# Redesigning a nanobody against a tRNA-binding domain

The target is the tRNA-binding domain of the phenylalanine--tRNA ligase beta subunit from Lactiplantibacillus plantarum.

Target sequence: SEGLKKVVVGHVLTCEPHPDSDHLHVCQVDVGESEPLQIVCGAPNVAAGEKVIVALPNSWIGGHTKIKKSKMRGVPSNGMLCALDELGFDEKLVPKEVADGIFILPDDATPGDPVF

Starting nanobody, numbered sequentially rather than by an antibody scheme: AVQLQASGGGFVQPGGSLRLSCAASGFTFSRYAMGWFRQAPGKEREFVSAISRSGRITYYADSVKGRFTISRDNSKNTVYLQMNSLRAEDTATYYCAASPGGLYNLESDENYWGQGTQVTVSS

The two are predicted to dock like this:
């Protein structure tokens, strides 16, 4: 299994600057569960209200990377907000407009749905 | 074992240039996003620049935009930082990092970190 079933739609509920970084944001992300997940992200385009691709802990992305719970400058992060590159797409083969930053899903995507 | 060896630091006058290199071994370099960070004495380590696995996507801290250029050569397992128009505030130990979690996770505790190289900018 590539673990892609643990790659789900998320809805960024809040997106606040990280206290110790000029580019990290601490986000609360609805993934269709009773509690949102805290996920720290360094992408310049992350913002509250966005529909995003979330790799949950224990997912395998790109065929060789296991996503774990982690800390980013001391703040816990319970998953990863994904760019297309991180999902195994060849970023050279996609337009730069969608390759740059994390991938933003259409507004009608439903949190918790599998992306693949 | 994973190794990241940064080099190319030195003493330089304000306005000068340096090129840092970071040679990687022990992992499949082309599968990792790479970054540069720096730390001055008494300060916390700060983000400088990052580059995607293919080199197509790059990011820079605001303090270095327009002056620093990150690049990589996947055939040589090496990431570079070209530093132009250097200023006294650029004085720091510069570190490279490799992220299995991708370009936007380079400050994770799961990253691999290299040994630093000292850059000193002084008149």
């Amino acid at each position: 299994s590539e673990g892609l079933k643990k790659v789900v739609v998320g809805h960024v509920l809040t997106c606040e600057p990280h206290p110790d970084s000029d580019h990290l944001h601490v986000c609360q992300v609805d993934v269709g569960e009773s509690e949102p997940l805290q996920i720290v992200c360094g992408a310049p385009n992350v913002a509250a209200g966005e529909k995003v691709i979330v790799a949950l802990p224990n997912s395998w992305i790109g065929g060789h990377t296991k996503i774990k719970k982690s800390k980013m400058r001391g703040v816990p992060s319970n998953g990863m907000l994904c760019a297309l590159d991180e999902l195994g797409f060849d970023e050279k083969l996609v337009p730069k407009e969608v390759a740059d930053g994390i991938f933003i899903l259409p507004d009608d995507a439903t949190p918790g749905d599998p992306v693949f | 074992a994973v190794q990241l060896q940064a080099s190319g630091g030195g003493f330089v006058q304000p306005g000068g240039s340096l090129r840092l290199s970071c040679a990687a071994s022990g992992f499949t370099f082309s599968r990792y996003a790479m970054g540069w960070f720096r730390q001055a004495p008494g300060k916390e380590r700060e983000f400088v620049s990052a580059i995607s696995r293919s080199g197509r996507i790059t990011y820079y801290a605001d303090s270095v935009k327009g002056r620093f250029t990150i690049s990589r050569d996947n055939s040589k397992n090496t990431v570079y930082l070209q530093m132009n128009s250097l200023r006294a505030e650029d004085t720091a130990t510069y570190y490279c990092a490799a992220s299995p979690g991708g370009l936007y996770n380079l400050e994770s505790d799961e990253n691999y970190w290299g040994q630093g190289t000292q850059v000193t900018v002084s008149s």

Every structure and effect described here comes from a computed prediction of the interface, not from measurement.

## Mutant 1

Q: In the starting design, our first incumbent, R56 touches target E91, I57 and Y59 touch target D100, and E107 forms a salt bridge with target R73. What happens with R to Y at position 56, I to W at 57, Y to L at 59 and E to I at 107?

A: Predicted affinity decreases sharply, and the incumbent stays. No reliable bound arrangement emerges, so contacts cannot identify the cause.

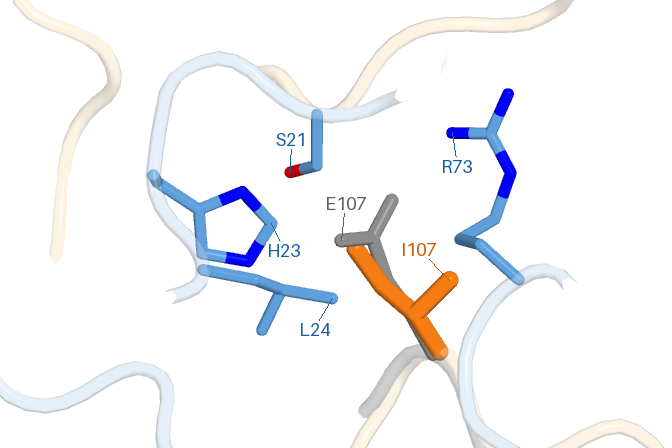
E to I at position 107 near target S21, H23, L24 and R73, with the old side chain gray, the new one orange and target residues blue. In every panel, a dashed line is a polar contact in that particular model; only those that persist from model to model count as bonds in the text.

## Mutant 2

Q: Binder R53 in CDR2 pairs with target D85, and binder E107 in CDR3 with target R73. What about R to W at position 53 and E to D at 107?

A: The pair is expected to help slightly and is carried forward. D107 keeps the salt bridge with a shorter acid, W53 only grazes the target, and binder S52 and S54 move their hydrogen bonds from target E91 to D85. The serines may compensate for the lost arginine.

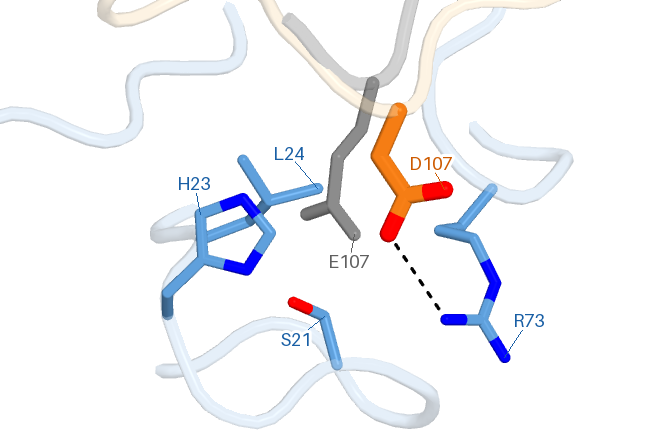
E to D at position 107, with target S21, H23, L24 and R73.

## Mutant 3

Q: Binder W53 grazes target D85, S54 hydrogen-bonds to it, Y59 rests on target P44, and D107 pairs with target R73. How do W to N at position 53, S to R at 54, Y to V at 59 and D to Y at 107 fare?

A: This is a far poorer predicted binder, with no dependable placement on the target. Losing the acid at 107 may contribute.

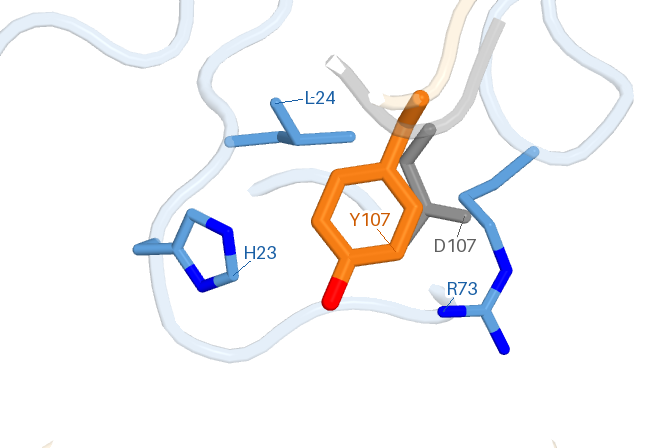
D to Y at position 107, with target H23, L24 and R73.

## Mutant 4

Q: Binder R56, L103 and D109 hydrogen-bond to target E91, E86 and K71 respectively, while P100 brushes target T65. What follows from R to Y at position 56, P to V at 100, L to R at 103 and D to E at 109?

A: The swaps are predicted to destabilize the complex greatly. The modelled structure is too uncertain to say why.

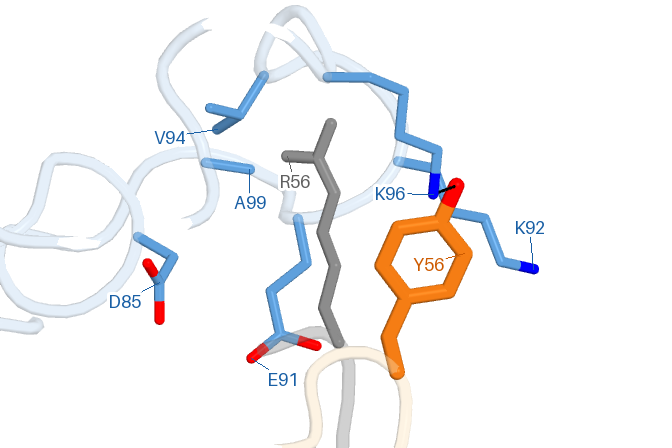
R to Y at position 56, with target D85, E91, K92, V94, K96 and A99.

## Mutant 5

Q: The ring of binder Y59, in CDR2, lies against target P44. What does Y to N at position 59 do alone?

A: Predicted affinity increases, giving a new incumbent. N59 hydrogen-bonds to the backbone of target G42, while binder W53 gains contact with target I61 and binder S108 with target M72. In this setting, a small amide satisfying a backbone group may be worth more than the ring's limited packing.

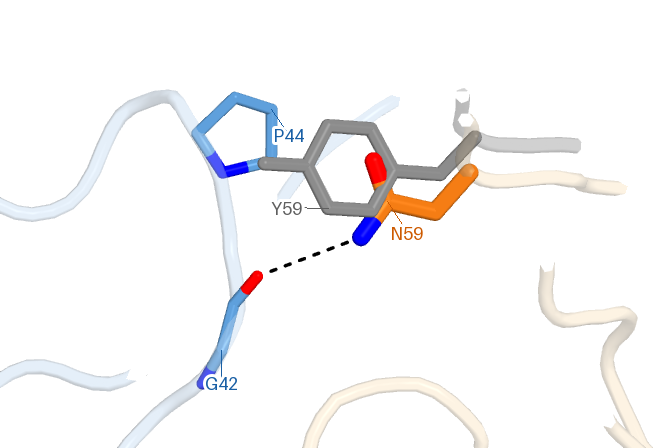
Y to N at position 59, with target G42 and P44.

## Mutant 6

Q: Binder D109, in CDR3, hydrogen-bonds to the backbone of target K71 through both its backbone and its side chain. What comes of D to L at position 109?

A: This single swap is expected to hurt badly. L109 loses both bonds and scarcely reaches K71. Leucine's side chain cannot accept a hydrogen bond, which suggests that aspartate's short, polar one holds the two backbones together.

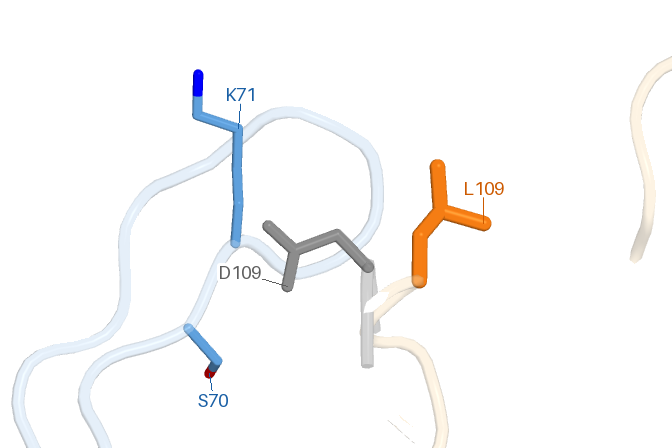
D to L at position 109, with target S70 and K71.

## Mutant 7

Q: Binder N59 bonds to target G42, and binder S108 sits against target M72. How about N to Y at position 59 with S to D at 108?

A: The mutant is expected to be a weaker binder. D108 keeps the M72 contact and adds a hydrogen bond to target S70, while Y59 trades the G42 bond for contact with target P44. Undoing the swap from mutant 5 could explain the decline.

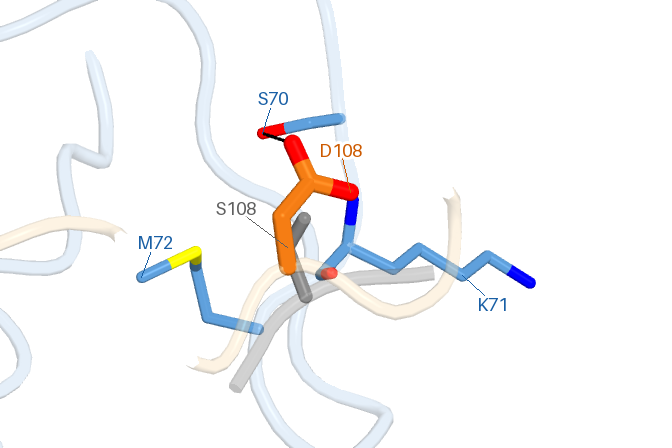
S to D at position 108, with target S70, K71 and M72.

## Mutant 8

Q: Binder Y104 nestles among target G42, A43, P44, G101 and I102. Binder R31, N105 and E110 touch target H64, M72 and K68 respectively. What happens with R to Y at position 31, Y to N at 104, N to F at 105 and E to H at 110?

A: Predicted affinity decreases steeply. N104 keeps the backbone bond to G42 but loses P44 and G101, H110 gives up a salt bridge with K68, and binder N59 loses its G42 bond. These losses may outweigh F105's added contact with target S70.

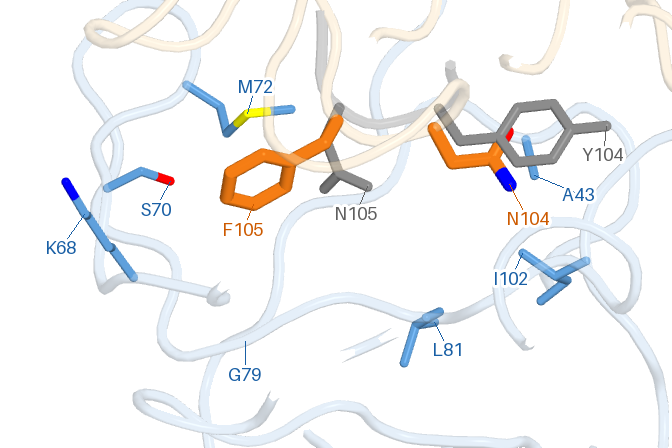
Y to N at position 104 and N to F at 105, with target A43, K68, S70, M72, G79, L81 and I102.

## Mutant 9

Q: Binder R56 now forms salt bridges with target D85 and E91, as binder D107 does with target R73. What about R to Y at position 56 and D to L at 107?

A: Together they are predicted to destabilize the complex severely. Y56 lies against target E91 and A99, and L107 against target H23, L24 and R73. Neutral packing probably cannot replace the lost charge pairs, though neither swap is tested alone.

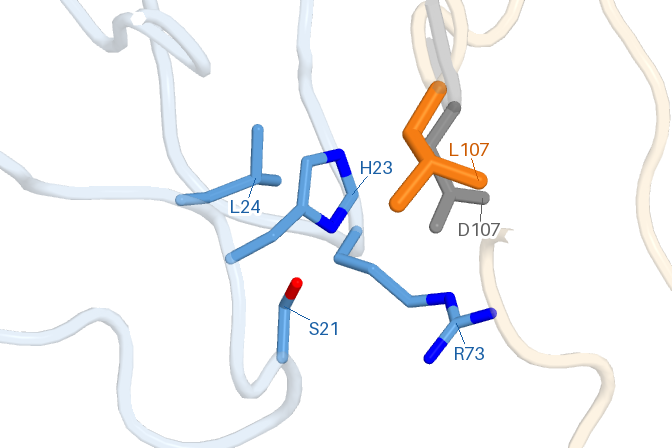
D to L at position 107, with target S21, H23, L24 and R73.

## Mutant 10

Q: Binder I57 leans on target D85, while binder L106 only skims target H23, L24 and M72. How do I to S at position 57 and L to Y at 106 fare?

A: The result is a much poorer predicted binder. Yet S57 hydrogen-bonds to target D85 and A99, and Y106 to the backbone of target H23 and G42. Binder F47 loses its contact with H23, but the contacts do not readily explain so large a drop.

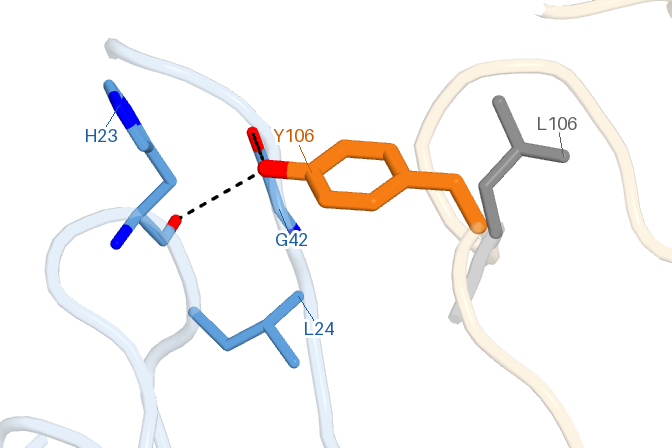
L to Y at position 106, with target H23, L24 and G42.

## Mutant 11

Q: Binder N59 and Y104 both bond to target G42, N105 lies on target M72 and M80, and L106 skims target H23. What follows from N to Y at position 59, Y to S at 104, N to D at 105 and L to Y at 106?

A: Predicted affinity increases slightly, and this becomes the incumbent. S104 keeps the backbone bond to G42 and adds a bond to the backbone of target L81, while D105 stays on the methionines. Y59 covers target A43, P44 and G101, and Y106 bonds to G42. Shrinking residue 104 may let these two tyrosines share the surface its ring occupied.

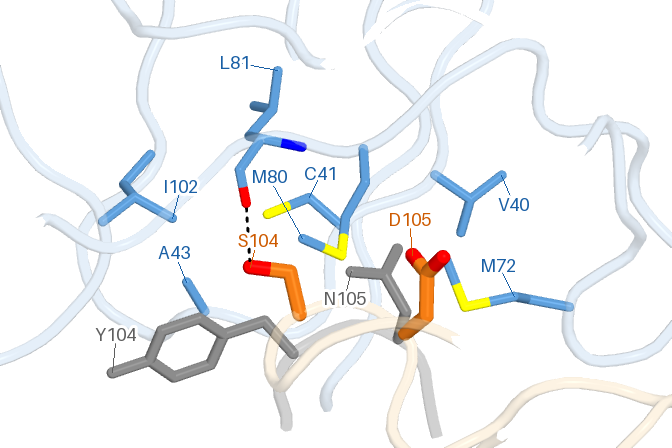
Y to S at position 104 and N to D at 105, with target V40, C41, A43, M72, M80, L81 and I102.

## Mutant 12

Q: Binder R31 touches target H64, R56 now only grazes target D85 and E91, P100 brushes target T65, and D105 lies on target M72 and M80. What about R to N at position 31, R to G at 56, P to Q at 100 and D to N at 105?

A: The set is expected to hurt. The swapped positions keep similar contacts, but binder W53 loses target H64 and binder S104 loses target M80. Adding glycine and removing proline might also loosen the loops.

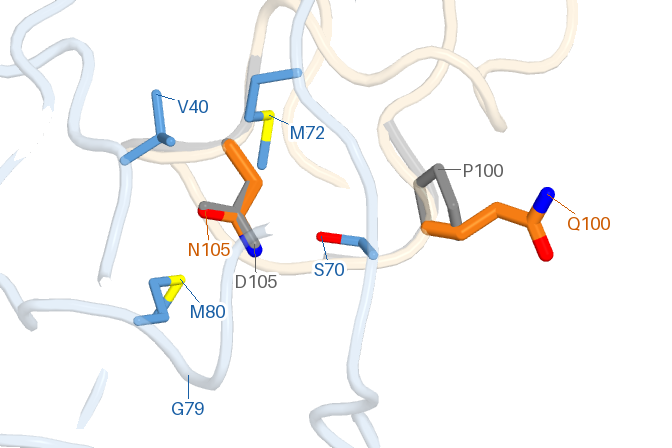
D to N at position 105 and P to Q at 100, with target V40, S70, M72, G79 and M80.

## Mutant 13

Q: Binder W53 spreads over target I61, H64, T65 and E86. Binder I57 touches target D85, L103 bonds to target E86, and D109 to target K71, R73 and G74. What happens with W to R at position 53, I to S at 57, L to I at 103 and D to E at 109?

A: Predicted affinity probably decreases, so the incumbent stays. S57 bonds to D85 and I103 keeps the E86 bond. R53 replaces broad packing with a hydrogen bond to T65, and E109 loses R73; either loss could matter.

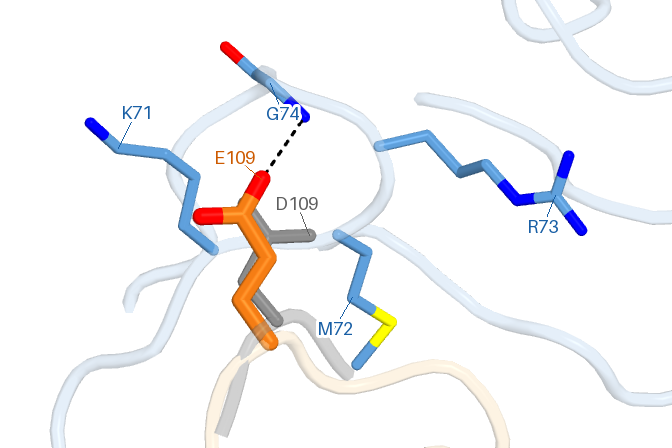
D to E at position 109, with target K71, M72, R73 and G74.

## Mutant 14

Q: Binder R31 and W53 both touch target H64, while binder I57 and L103 meet target D85 and E86. How do R to D at position 31, W to R at 53, I to S at 57 and L to N at 103 fare?

A: This is expected to be a far weaker binder. Its position on the target is uncertain, leaving no trustworthy contacts to interpret.

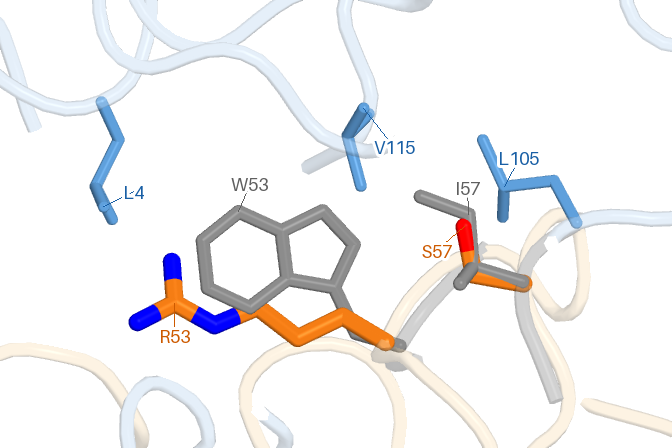
W to R at position 53 and I to S at 57, with the old binder laid onto the new pose, near target L4, L105 and V115.

## Mutant 15

Q: Binder R31 touches target H64, L103 bonds to target E86, S104 to target G42 and L81, and D109 to target K71, R73 and G74. What comes of R to D at position 31, L to I at 103, S to Y at 104 and D to E at 109?

A: The swaps are predicted to destabilize the complex strongly. Y104 reclaims its old surface but loses the L81 bond, binder Y59 loses target A43, and E109 loses R73. Competition among the tyrosines is one plausible cause.

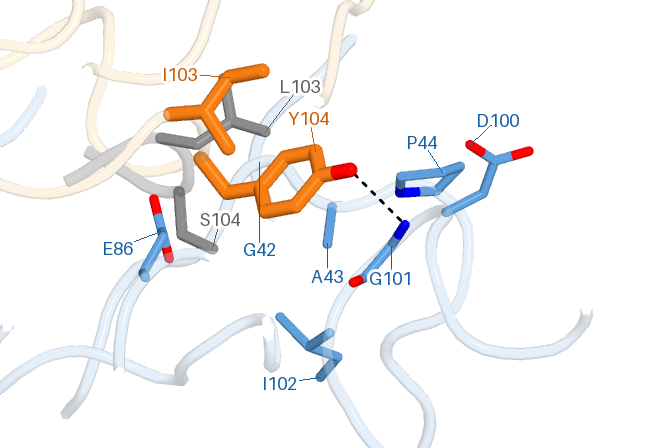
S to Y at position 104 and L to I at 103, with target G42, A43, P44, E86, D100, G101 and I102.

## Mutant 16

Q: Binder R31, I57, L103 and S108 contact target H64, D85, E86 and M72 respectively. What about R to T at position 31, I to S at 57, L to I at 103 and S to D at 108?

A: This is a slightly better predicted binder and becomes the incumbent. T31 adds a backbone hydrogen bond to target T65, S57 offers D85 a hydroxyl, and I103 and D108 keep the old contacts. The new bonds may help, but no swap earns individual credit, and S57, I103 and D108 also appear in losing mutants.

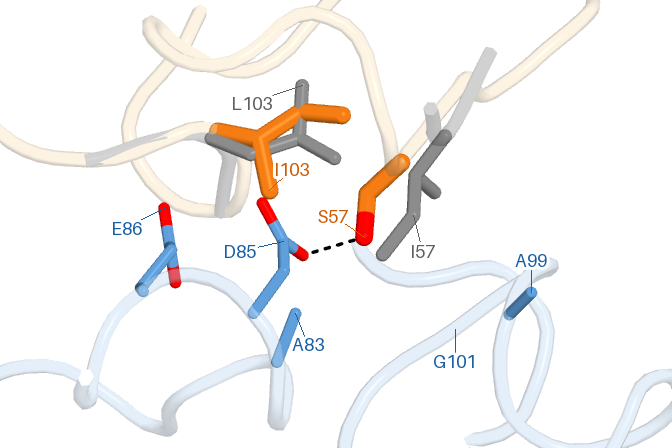
I to S at position 57 and L to I at 103, with target A83, D85, E86, A99 and G101.

## Mutant 17

Q: Binder S104 bonds to target G42 and L81, and binder D109 to target K71, R73 and G74. What happens with S to Y at position 104 and D to E at 109?

A: The pair is expected to hurt greatly. The L81 and R73 bonds disappear, binder F47 loses target H23, and binder W53 loses target I61 and T65. Although Y104 packs broadly, the larger side chains may shift the rest of the binder.

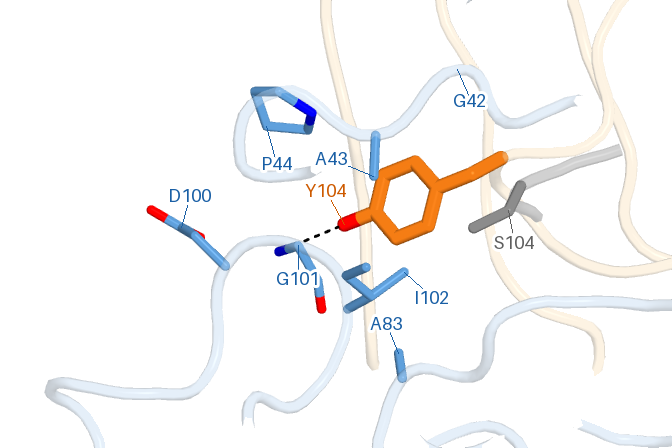
S to Y at position 104, with target G42, A43, P44, A83, D100, G101 and I102.

## What this target wants

The best design is mutant 16, which builds on mutants 2, 5 and 11 and is a far better predicted binder than the start.

Final sequence: AVQLQASGGGFVQPGGSLRLSCAASGFTFSTYAMGWFRQAPGKEREFVSAISWSGRSTYYADSVKGRFTISRDNSKNTVYLQMNSLRAEDTATYYCAASPGGISDYDDDENYWGQGTQVTVSS

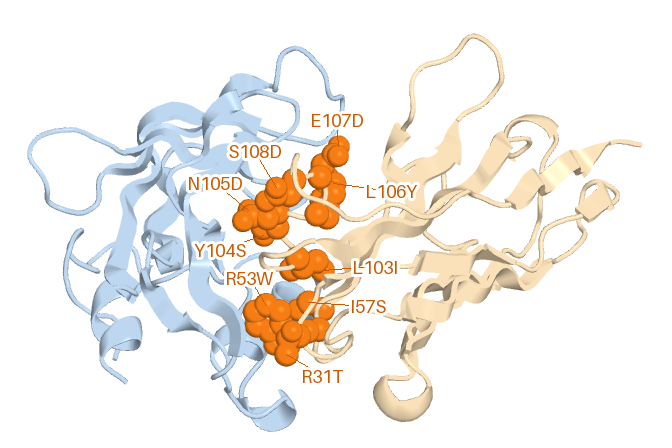
The final complex, with the target pale blue, the binder pale orange and side chains that differ from the start as orange spheres.

The predictions favor short acids in CDR3: binder D107 pairs with target R73, and binder D109 holds the backbone of target K71, R73 and G74. Leucine at 109 is the clearest thing to avoid. Glutamate there, uncharged residues at 107 and tyrosine at 56 appear only in losing mutants, though always alongside other swaps.

Around target G42 to P44, the predictions favor matched sizes in the binder: Y104 with N59 and L106, or, slightly ahead and accompanied by D105, a small S104 with Y59 and Y106. Every mutant with tyrosine at both 104 and 106 is a much poorer predicted binder.

In CDR2, the favored design lays the broad ring of W53 across target I61, H64 and T65, and surrounds target D85 with the small hydroxyl side chains of binder S52, S54 and S57.